# Nanobody mutants against the bacterial rRNA maturation RNase YbeY

Target, YbeY: MLNIVSSSRYKINRKLVKTVFSEVLTGYGIPDNAIFNLIFVGKKKMKDISAKYKKENVALPVLSFAYNDRMKNPDSESPFGEIFICYPQAVLLAAERQKKVDIIMTQLIKHGIENILK

Starting nanobody, numbered sequentially along the chain: EVQLVESGGGLVQAGGSLRLFCAASGFTFSNYWMAWLRQAPGKRREWVAMINPSGRIYFADSVKDRFTISRDNAKNTVSLQMNSLKPEDTAIYFCAAQPADSGGFRLSDWHWGQGTQVTVSS

Computed backbone of the complex, before any changes:
């Protein structure tokens, strides 16, 4: 299960995102009822997250955090994994690579999911 | 000490509306992200909506176009207007808060209220 959280300002191809999510999870054999949060944020919030957890002073385009194996972690309120995408940085990266934003978004989401699953 | 108290929950028929309120104290409210999360029976807590200090709003897709979040910095309250309610919206709804500059994103990084029950009957 993928929970998408976003501002109405961001244009997100939700069908494509859900397809990529399902394909990656199926390839790893992860149950469909595993909860993943996909959260789109701006540069300021992503910079704060990056500084706290990666010691980076910049807004990274994607960050992901695993809450693997909830049976080993008694915090049953945690999702299986969370992926943060900095929407403005994804747009910038698409322009730099001369690609559609949807293509870059797919790559960032796949990378974030795979990082949680490893 | 951060305190968050939810109210406005109850029983409503499918298609109905409710408005939830969260009264906040013990912090500089205007400098905090405020959020609503919910926990349905047998499920994990999930994000419903967030509102940052500047008023920018984030929604989960499952509630987009049906729910509205707002904050009143003069009254230290955040509210959730819930329209077109469905049985799957049945849950305990929690108010949550964190400082805008904290970088916290994990559920344990937020301050939490006690929750208010919303039950949507068919």
């Amino acid at each position: 299960m993928l929970n998408i959280v976003s501002s109405s300002r961001y244009k997100i191809n939700r069908k494509l995102v859900k397809t990529v999510f399902s394909e990656v999870l199926t390839g790893y054999g992860i149950p469909d009822n595993a909860i993943f949060n996909l959260i789109f944020v701006g540069k300021k919030k992503m910079k704060d997250i990056s500084a706290k957890y990666k010691k980076e002073n910049v807004a990274l385009p994607v960050l992901s955090f695993a809450y693997n194996d909830r049976m080993k972690n008694p915090d049953s309120e945690s999702p299986f994994g969370e992926i943060f995408i900095c929407y403005p940085q994804a747009v910038l990266l698409a322009a730099e690579r001369q690609k559609k934003v949807d293509i870059i978004m797919t790559q960032l989401i796949k990378h974030g999911i795979e990082n949680i699953l490893k | 000490e951060v305190q968050l108290v939810e109210s406005g929950g109850g029983l409503v028929q499918a298609g109905g509306s409710l408005r939830l309120f969260c009264a906040a104290s013990g912090f500089t409210f205007s400098n905090y992200w405020m959020a609503w999360l919910r926990q349905a029976p047998g499920k994990r807590r999930e994000w419903v909506a967030m509102i940052n200090p500047s008023g920018r709003i984030y929604f989960a897709d499952s509630v987009k176009d049906r729910f509205t979040i707002s904050r009143d910095n003069a009254k230290n309250t955040v509210s959730l207007q819930m329209n077109s309610l469905k049985p799957e919206d049945t849950a305990i709804y929690f108010c949550a808060a964190q400082p805008a500059d904290s970088g916290g994103f994990r559920l344990s990084d937020w301050h939490w209220g006690q929750g208010t029950q919303v039950t949507v009957s068919s």

All structures and binding outcomes here are computed, and none has been measured.

## G104H+R106Y+L107Y

In the nanobody's CDR3, Arg106 rests on target Tyr67, while Gly104 and Leu107 only graze the target. Replacing all three with aromatic residues is predicted to impair binding relative to the starting design, the initial baseline. The mutant cannot be placed reliably, perhaps because of the added bulk.

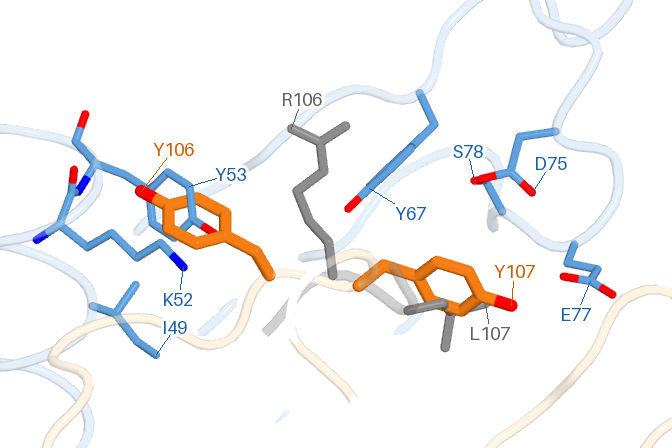
R106Y+L107Y on the baseline pose near target Tyr53, Tyr67 and Ser78, with old side chains gray, new ones orange and target residues blue. Here and below, any dashes link polar atoms that lie close in one sampled model; some don't hold up in repeat predictions, and the text doesn't count them.

## D101N+G103Y

CDR3 residues Asp101 and Gly103 lie lightly against the target helix around Asp48. Their replacement is computed to be unfavorable. No dependable pose emerges; tyrosine may be too large for the space beside the helix.

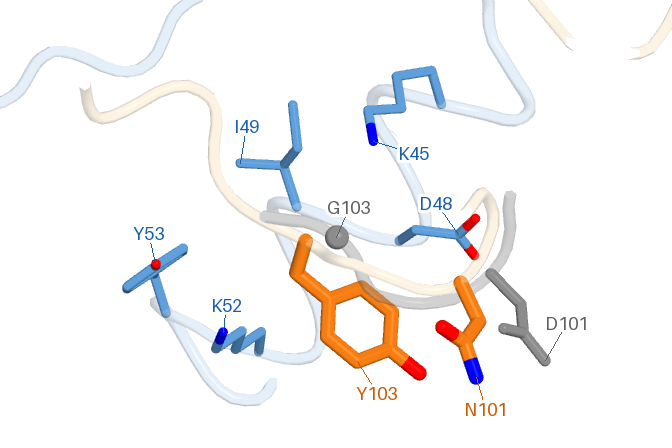
D101N+G103Y near target Asp48, Ile49 and Lys52.

## D101R+D109N

This mutant removes two CDR3 acids: the peripheral Asp101, and Asp109, which pairs with target Lys52 and hydrogen-bonds to target Tyr53. It is predicted to be deleterious. Its placement is uncertain, but a more positive loop may suit the lysine-bearing helix poorly.

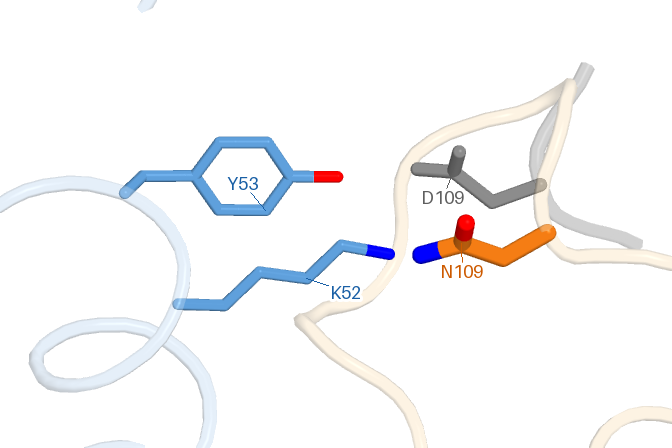
D109N on the baseline pose near target Lys52 and Tyr53.

## F59W+D101R

D101R now accompanies a larger ring at CDR2 Phe59, which shares a backbone hydrogen bond with target Ser6. The pair is predicted to impair binding. Without a reliable pose, the cause remains unresolved.

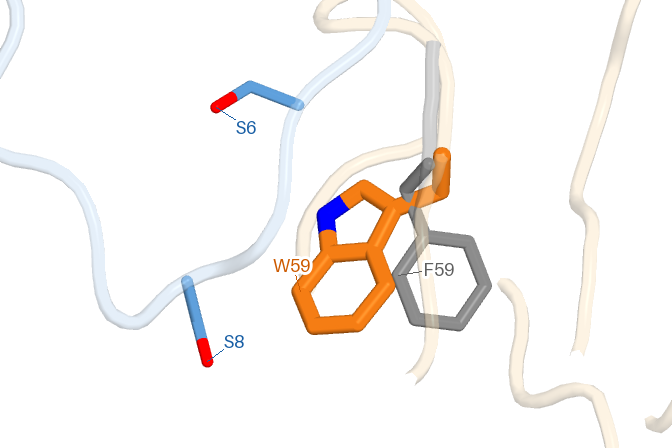
F59W on the baseline pose near target Ser6 and Ser8.

## F59G

Binder Phe59, bonded to target Ser6 through its main chain, loses its side chain. The result is computed to be unfavorable, leaving the starting design as the baseline. The complex is poorly defined, possibly because glycine loosens the backbone that makes this bond.

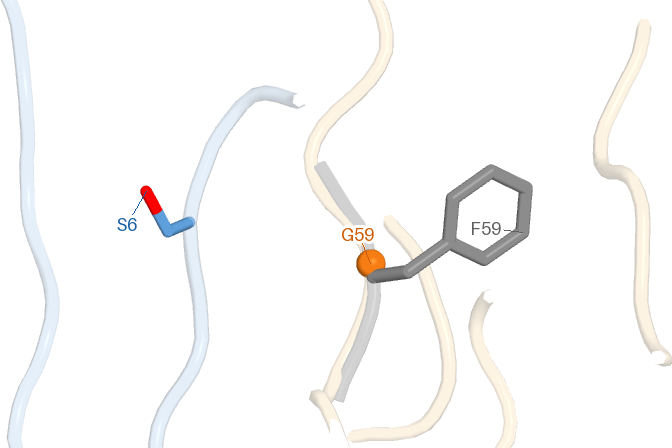
F59G on the baseline pose near target Ser6.

## R56E+F105L

CDR2 Arg56 lies against the like-charged target Arg9, and CDR3 Phe105 sits on a hydrophobic patch of target Ile49, Tyr53, Phe65 and Phe84. Replacing both is predicted to improve binding greatly, and this mutant becomes the baseline.

Glu56 forms a salt bridge with target Arg9. Leu105 retains the patch contacts and adds a hydrogen bond from its backbone to target Tyr53, although Asp109 loses its salt bridge. Turning repulsion into attraction is a likely contributor, but the two replacements are not separated.

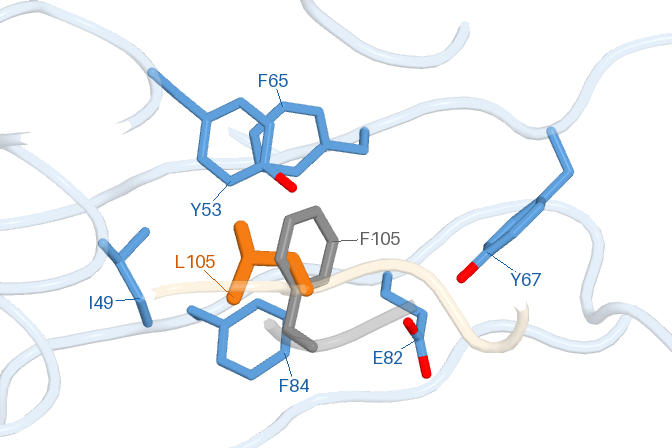
F105L among target Ile49, Tyr53, Phe65 and Phe84.

## I57T+L105W+R106I

Binder Leu105 occupies the hydrophobic patch, whereas Arg106 now only brushes target Tyr53 and Tyr67, and CDR2 Ile57 skims target Ser7. The triple replacement is predicted to be beneficial and is carried forward.

Trp105 contacts target Lys45, Ile49 and Phe84, while Ile106 covers target Tyr53, Phe65 and Tyr67. The backbones of binder Ala100 and Ser102 gain hydrogen bonds to target Lys45 as binder Gln98 loses one. Thr57 stays peripheral, so the gain plausibly comes from two hydrophobic side chains sharing the patch.

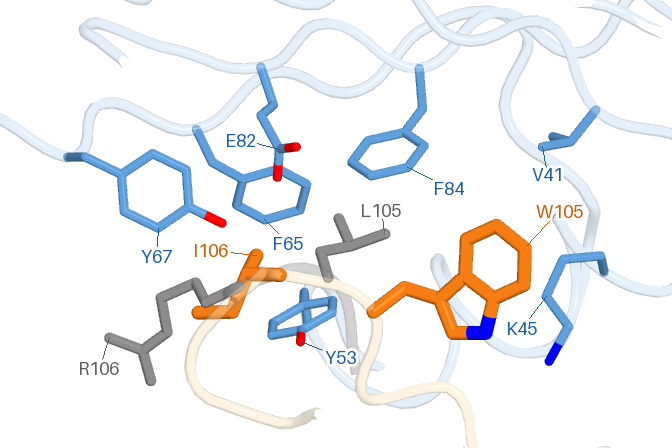
L105W+R106I near target Lys45, Tyr53, Phe65 and Phe84.

## D109E

Binder Asp109, hydrogen-bonded to target Tyr53, is lengthened by one methylene. This replacement is computed to be favorable and joins the baseline. Glu109 keeps the bond and also leans on the tyrosine, suggesting that the extra reach improves the fit. Nearby, Trp105 gains contact with target Val41 and Ile106 with target Phe84, while framework Arg44 bonds to the backbone of target Arg70.

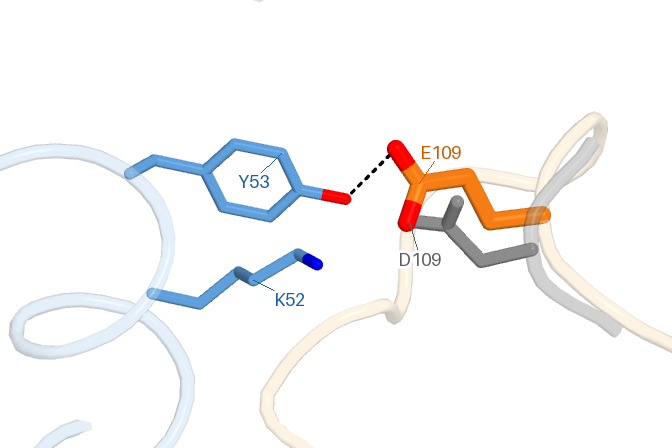
D109E beside target Lys52 and Tyr53.

## S102K+G103Y+I106Y

Three CDR3 residues grow: Ser102, whose backbone bonds to target Lys45; Gly103, beside the helix; and Ile106, on the aromatic part of the patch. The mutant is predicted to be strongly deleterious. It has no trustworthy pose, though crowding and positive charge near the target's lysines are both possible causes.

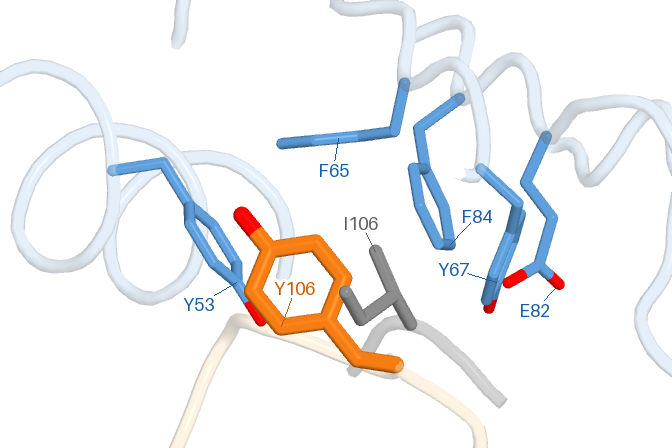
I106Y on the baseline pose near target Tyr53, Phe65 and Phe84.

## W105L

Binder Trp105 spans target Val41, Lys45, Ile49 and Phe84. Returning it to leucine is predicted to impair binding. Leucine misses target Val41, and the bonds from binder Ala100 and Ser102 to target Lys45 disappear. The larger indole probably both fills the site and helps position that lysine.

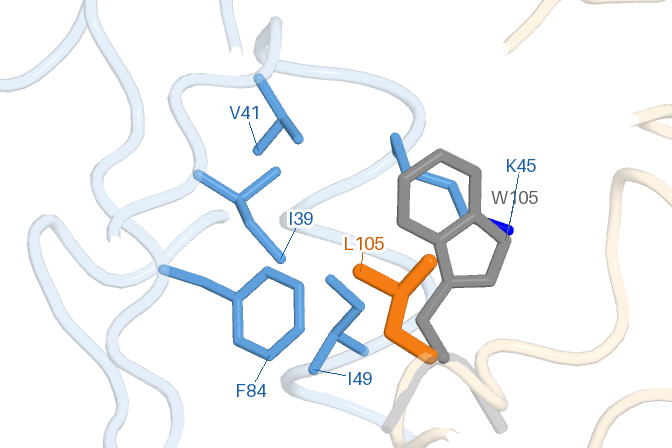
W105L near target Val41, Lys45, Ile49 and Phe84.

## T57Y+I106V+E109V

Binder Ile106 and Glu109, both against target Tyr53, become valines, and the peripheral Thr57 becomes tyrosine. This combination is computed to be highly unfavorable. No reliable pose is found; valine would offer less reach at 106 and no side-chain hydrogen bond at 109.

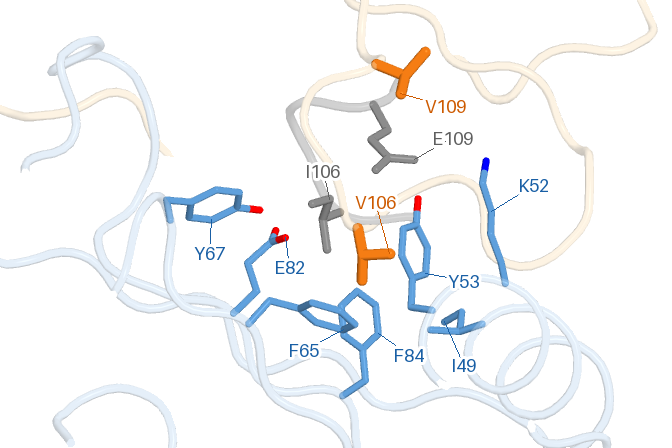
I106V+E109V near target Tyr53, Phe65 and Phe84.

## S102G+G104R

In the baseline, Ser102 bonds to target Lys45 and Gly104 grazes target Lys52 and Tyr53. Replacing them is predicted to impair binding severely. Arg104 sits close to target Lys52, and Gly102 lacks the backbone bond. Charge repulsion and a looser loop may both contribute.

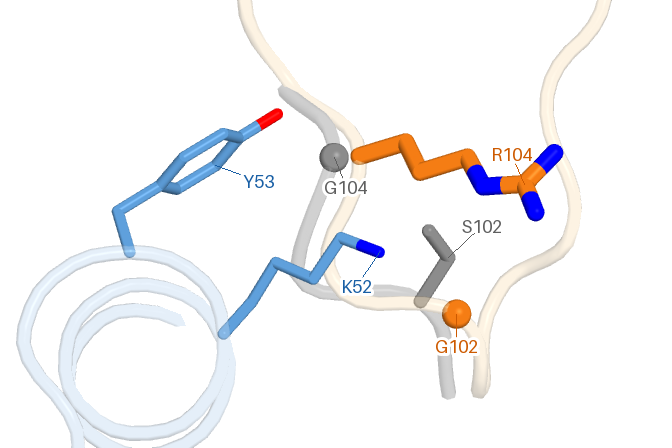
S102G+G104R beside target Lys52 and Tyr53.

## W33V+W105F+I106R

CDR1 Trp33 rests on target Lys45, while binder Trp105 and Ile106 cover the patch. Changing all three is predicted to be strongly deleterious. Val33 makes no persistent contact, Phe105 shifts toward target Tyr53 and Phe65, and Arg106 moves to target Tyr67. Target Lys45 thus loses both tryptophan neighbors, which may explain part of the penalty.

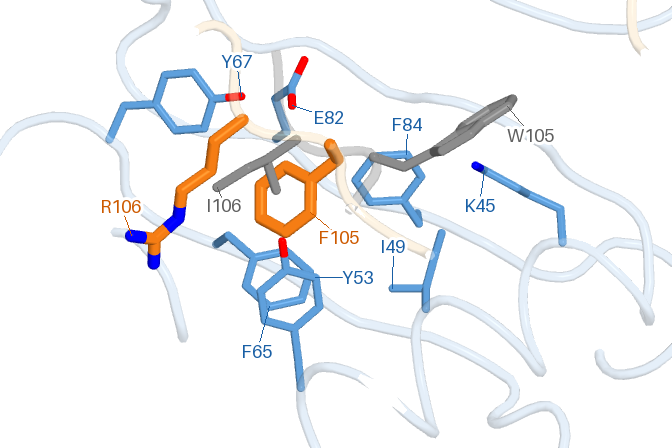
W105F+I106R near target Tyr53, Phe65, Tyr67 and Phe84.

## G103V

Binder Gly103 lightly touches target Asp48, Ile49, Lys52 and Tyr53. Valine here is computed to be highly unfavorable. It presses against target Asp48 and Lys52, but Ala100 loses its bond to target Lys45 and Ile106 its contact with target Phe84. The branched side chain appears to displace the loop, at a cost its new contacts do not repay.

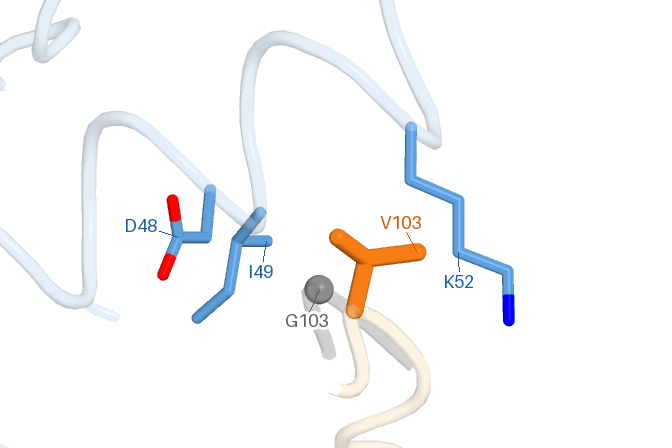
G103V against target Asp48, Ile49 and Lys52.

## Y58E+F59Y+I106R

CDR2 Tyr58 lies over target Ser6 and Ser7, next to the backbone bond made by Phe59. Replacing both, along with Ile106 on the patch, is predicted to impair binding greatly. The pose is uncertain, so lost packing at two sites is only a tentative explanation.

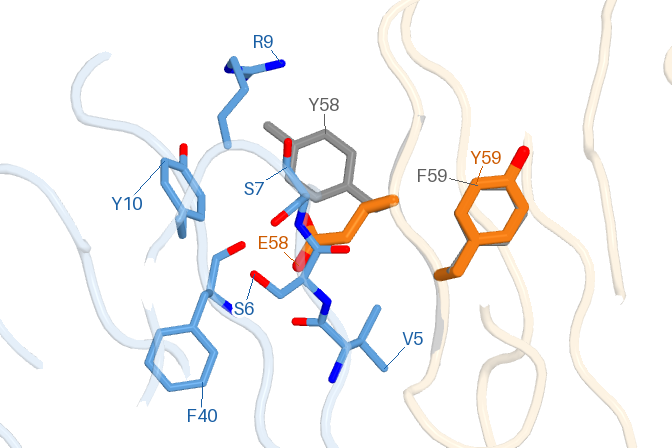
Y58E+F59Y on the baseline pose near target Ser6, Ser7 and Arg9.

## E56W+G104D+W105N

This mutant replaces binder Glu56, the partner of target Arg9, together with Gly104 by the helix and Trp105 on the patch. It is predicted to be highly deleterious. No dependable complex results, plausibly because a salt bridge and a large nonpolar surface are removed together.

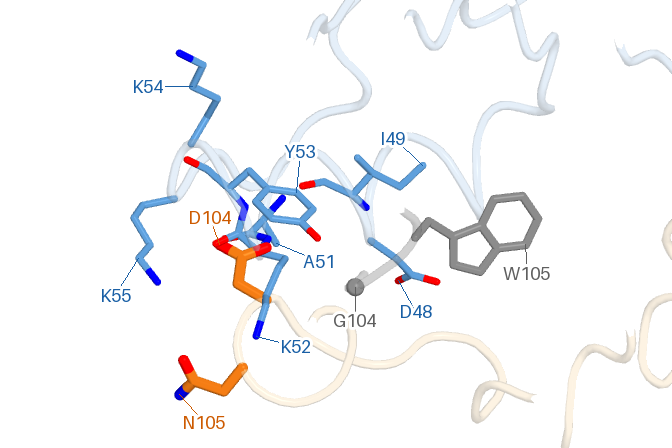
G104D+W105N on the baseline pose near target Ile49, Lys52 and Tyr53.

## E56R+F59Y+I106R

The binder's salt-bridging Glu56 and patch-covering Ile106 revert to arginine, and the backbone-bonded Phe59 gains a hydroxyl. The outcome is computed to be strongly unfavorable. Tyr59 preserves the bond to target Ser6, but Arg56 again faces target Arg9, and Arg106 gives up target Phe65 and Phe84. The arginines are therefore the likelier cause.

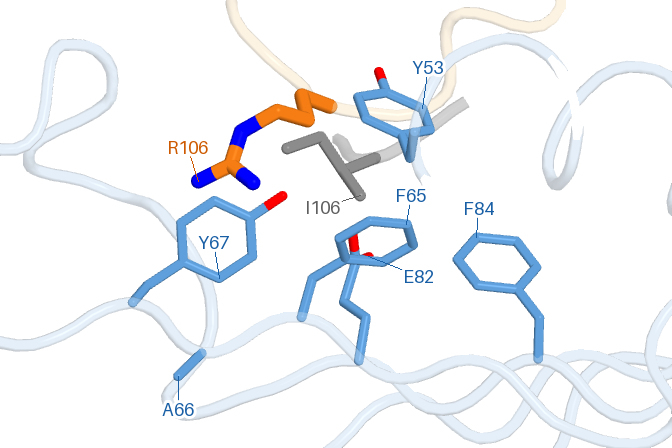
I106R near target Tyr53, Phe65 and Phe84.

## Y58F+G104S

Binder Tyr58, over target Ser6 and Ser7, loses its hydroxyl, and Gly104, near target Lys52, becomes serine. The pair is predicted to be roughly neutral and is not adopted. Phe58 keeps both contacts, and Ser104 hydrogen-bonds to target Lys52. Lost CDR3 packing against target Val41 and Tyr53 may offset that gain.

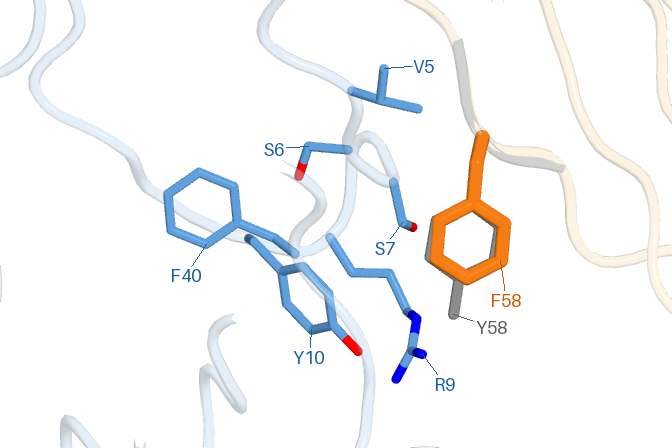
Y58F beside target Ser6 and Ser7.

## S102R

Binder Ser102 engages target Lys45 through its backbone. Arginine at this position is predicted to impair binding severely. Arg102 loses that bond and only skims target Lys52, while Ile106 leaves target Phe84 and Ser108 loses a backbone bond to target Tyr67. A long cation near the lysines probably disturbs the whole loop.

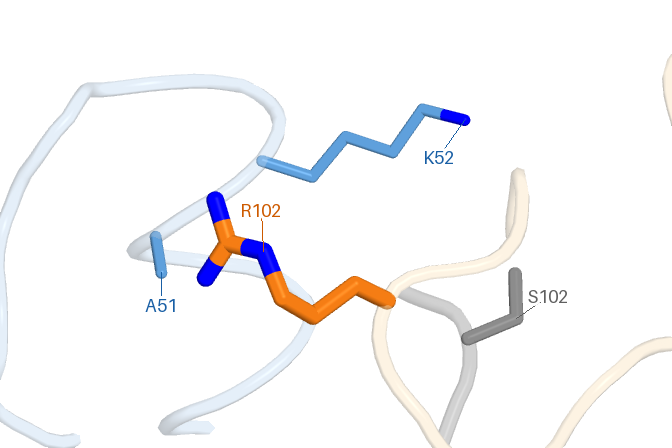
S102R near target Ala51 and Lys52.

## R56E+I57T+F105W+R106I+D109E

The best design of the series carries these five replacements. Together they are predicted to improve binding greatly over the start, with a confidently modeled interface.

Final sequence: EVQLVESGGGLVQAGGSLRLFCAASGFTFSNYWMAWLRQAPGKRREWVAMINPSGETYFADSVKDRFTISRDNAKNTVSLQMNSLKPEDTAIYFCAAQPADSGGWILSEWHWGQGTQVTVSS

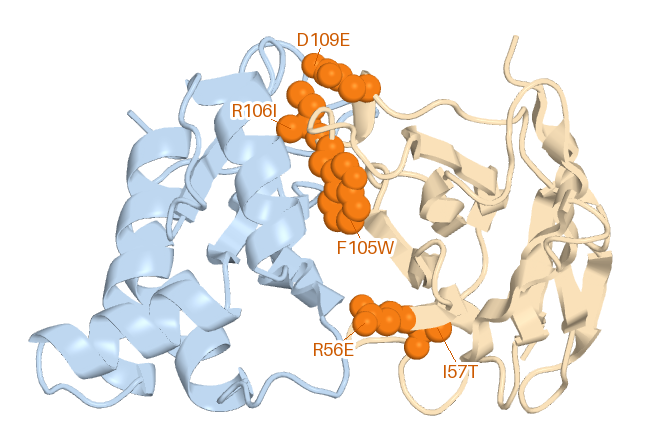
The final complex, with YbeY pale blue, the nanobody pale orange and the replaced side chains as orange spheres.

## What the predictions favor

The predictions favor hydrophobic CDR3 residues on the target patch formed by Val41, Ile49, Tyr53, Phe65 and Phe84: tryptophan at binder position 105, with isoleucine at 106. They also favor glutamate at 109, against target Tyr53, and at 56, opposite target Arg9. Binder positions 102 to 104 do best when small, probably letting the loop lie along the helix and bond to target Lys45.

Outside CDR3, the best design keeps Trp33 on target Lys45, an aromatic ring at 58, and backbone bonds from Phe59 and Asp61 to the target's N-terminal strand. Framework Arg44 and Trp47 also make extensive contacts, though neither is varied.

The predictions disfavor glycine at binder position 59, bulk at 103 and arginine at 102. Mutants that introduce arginine at 56, 101, 104 or 106 also fare poorly, though always alongside other replacements. A salt bridge from Glu109 to target Lys52 appears in several unfavorable mutants, so it seems a poor trade for the loop's packing and backbone hydrogen bonds.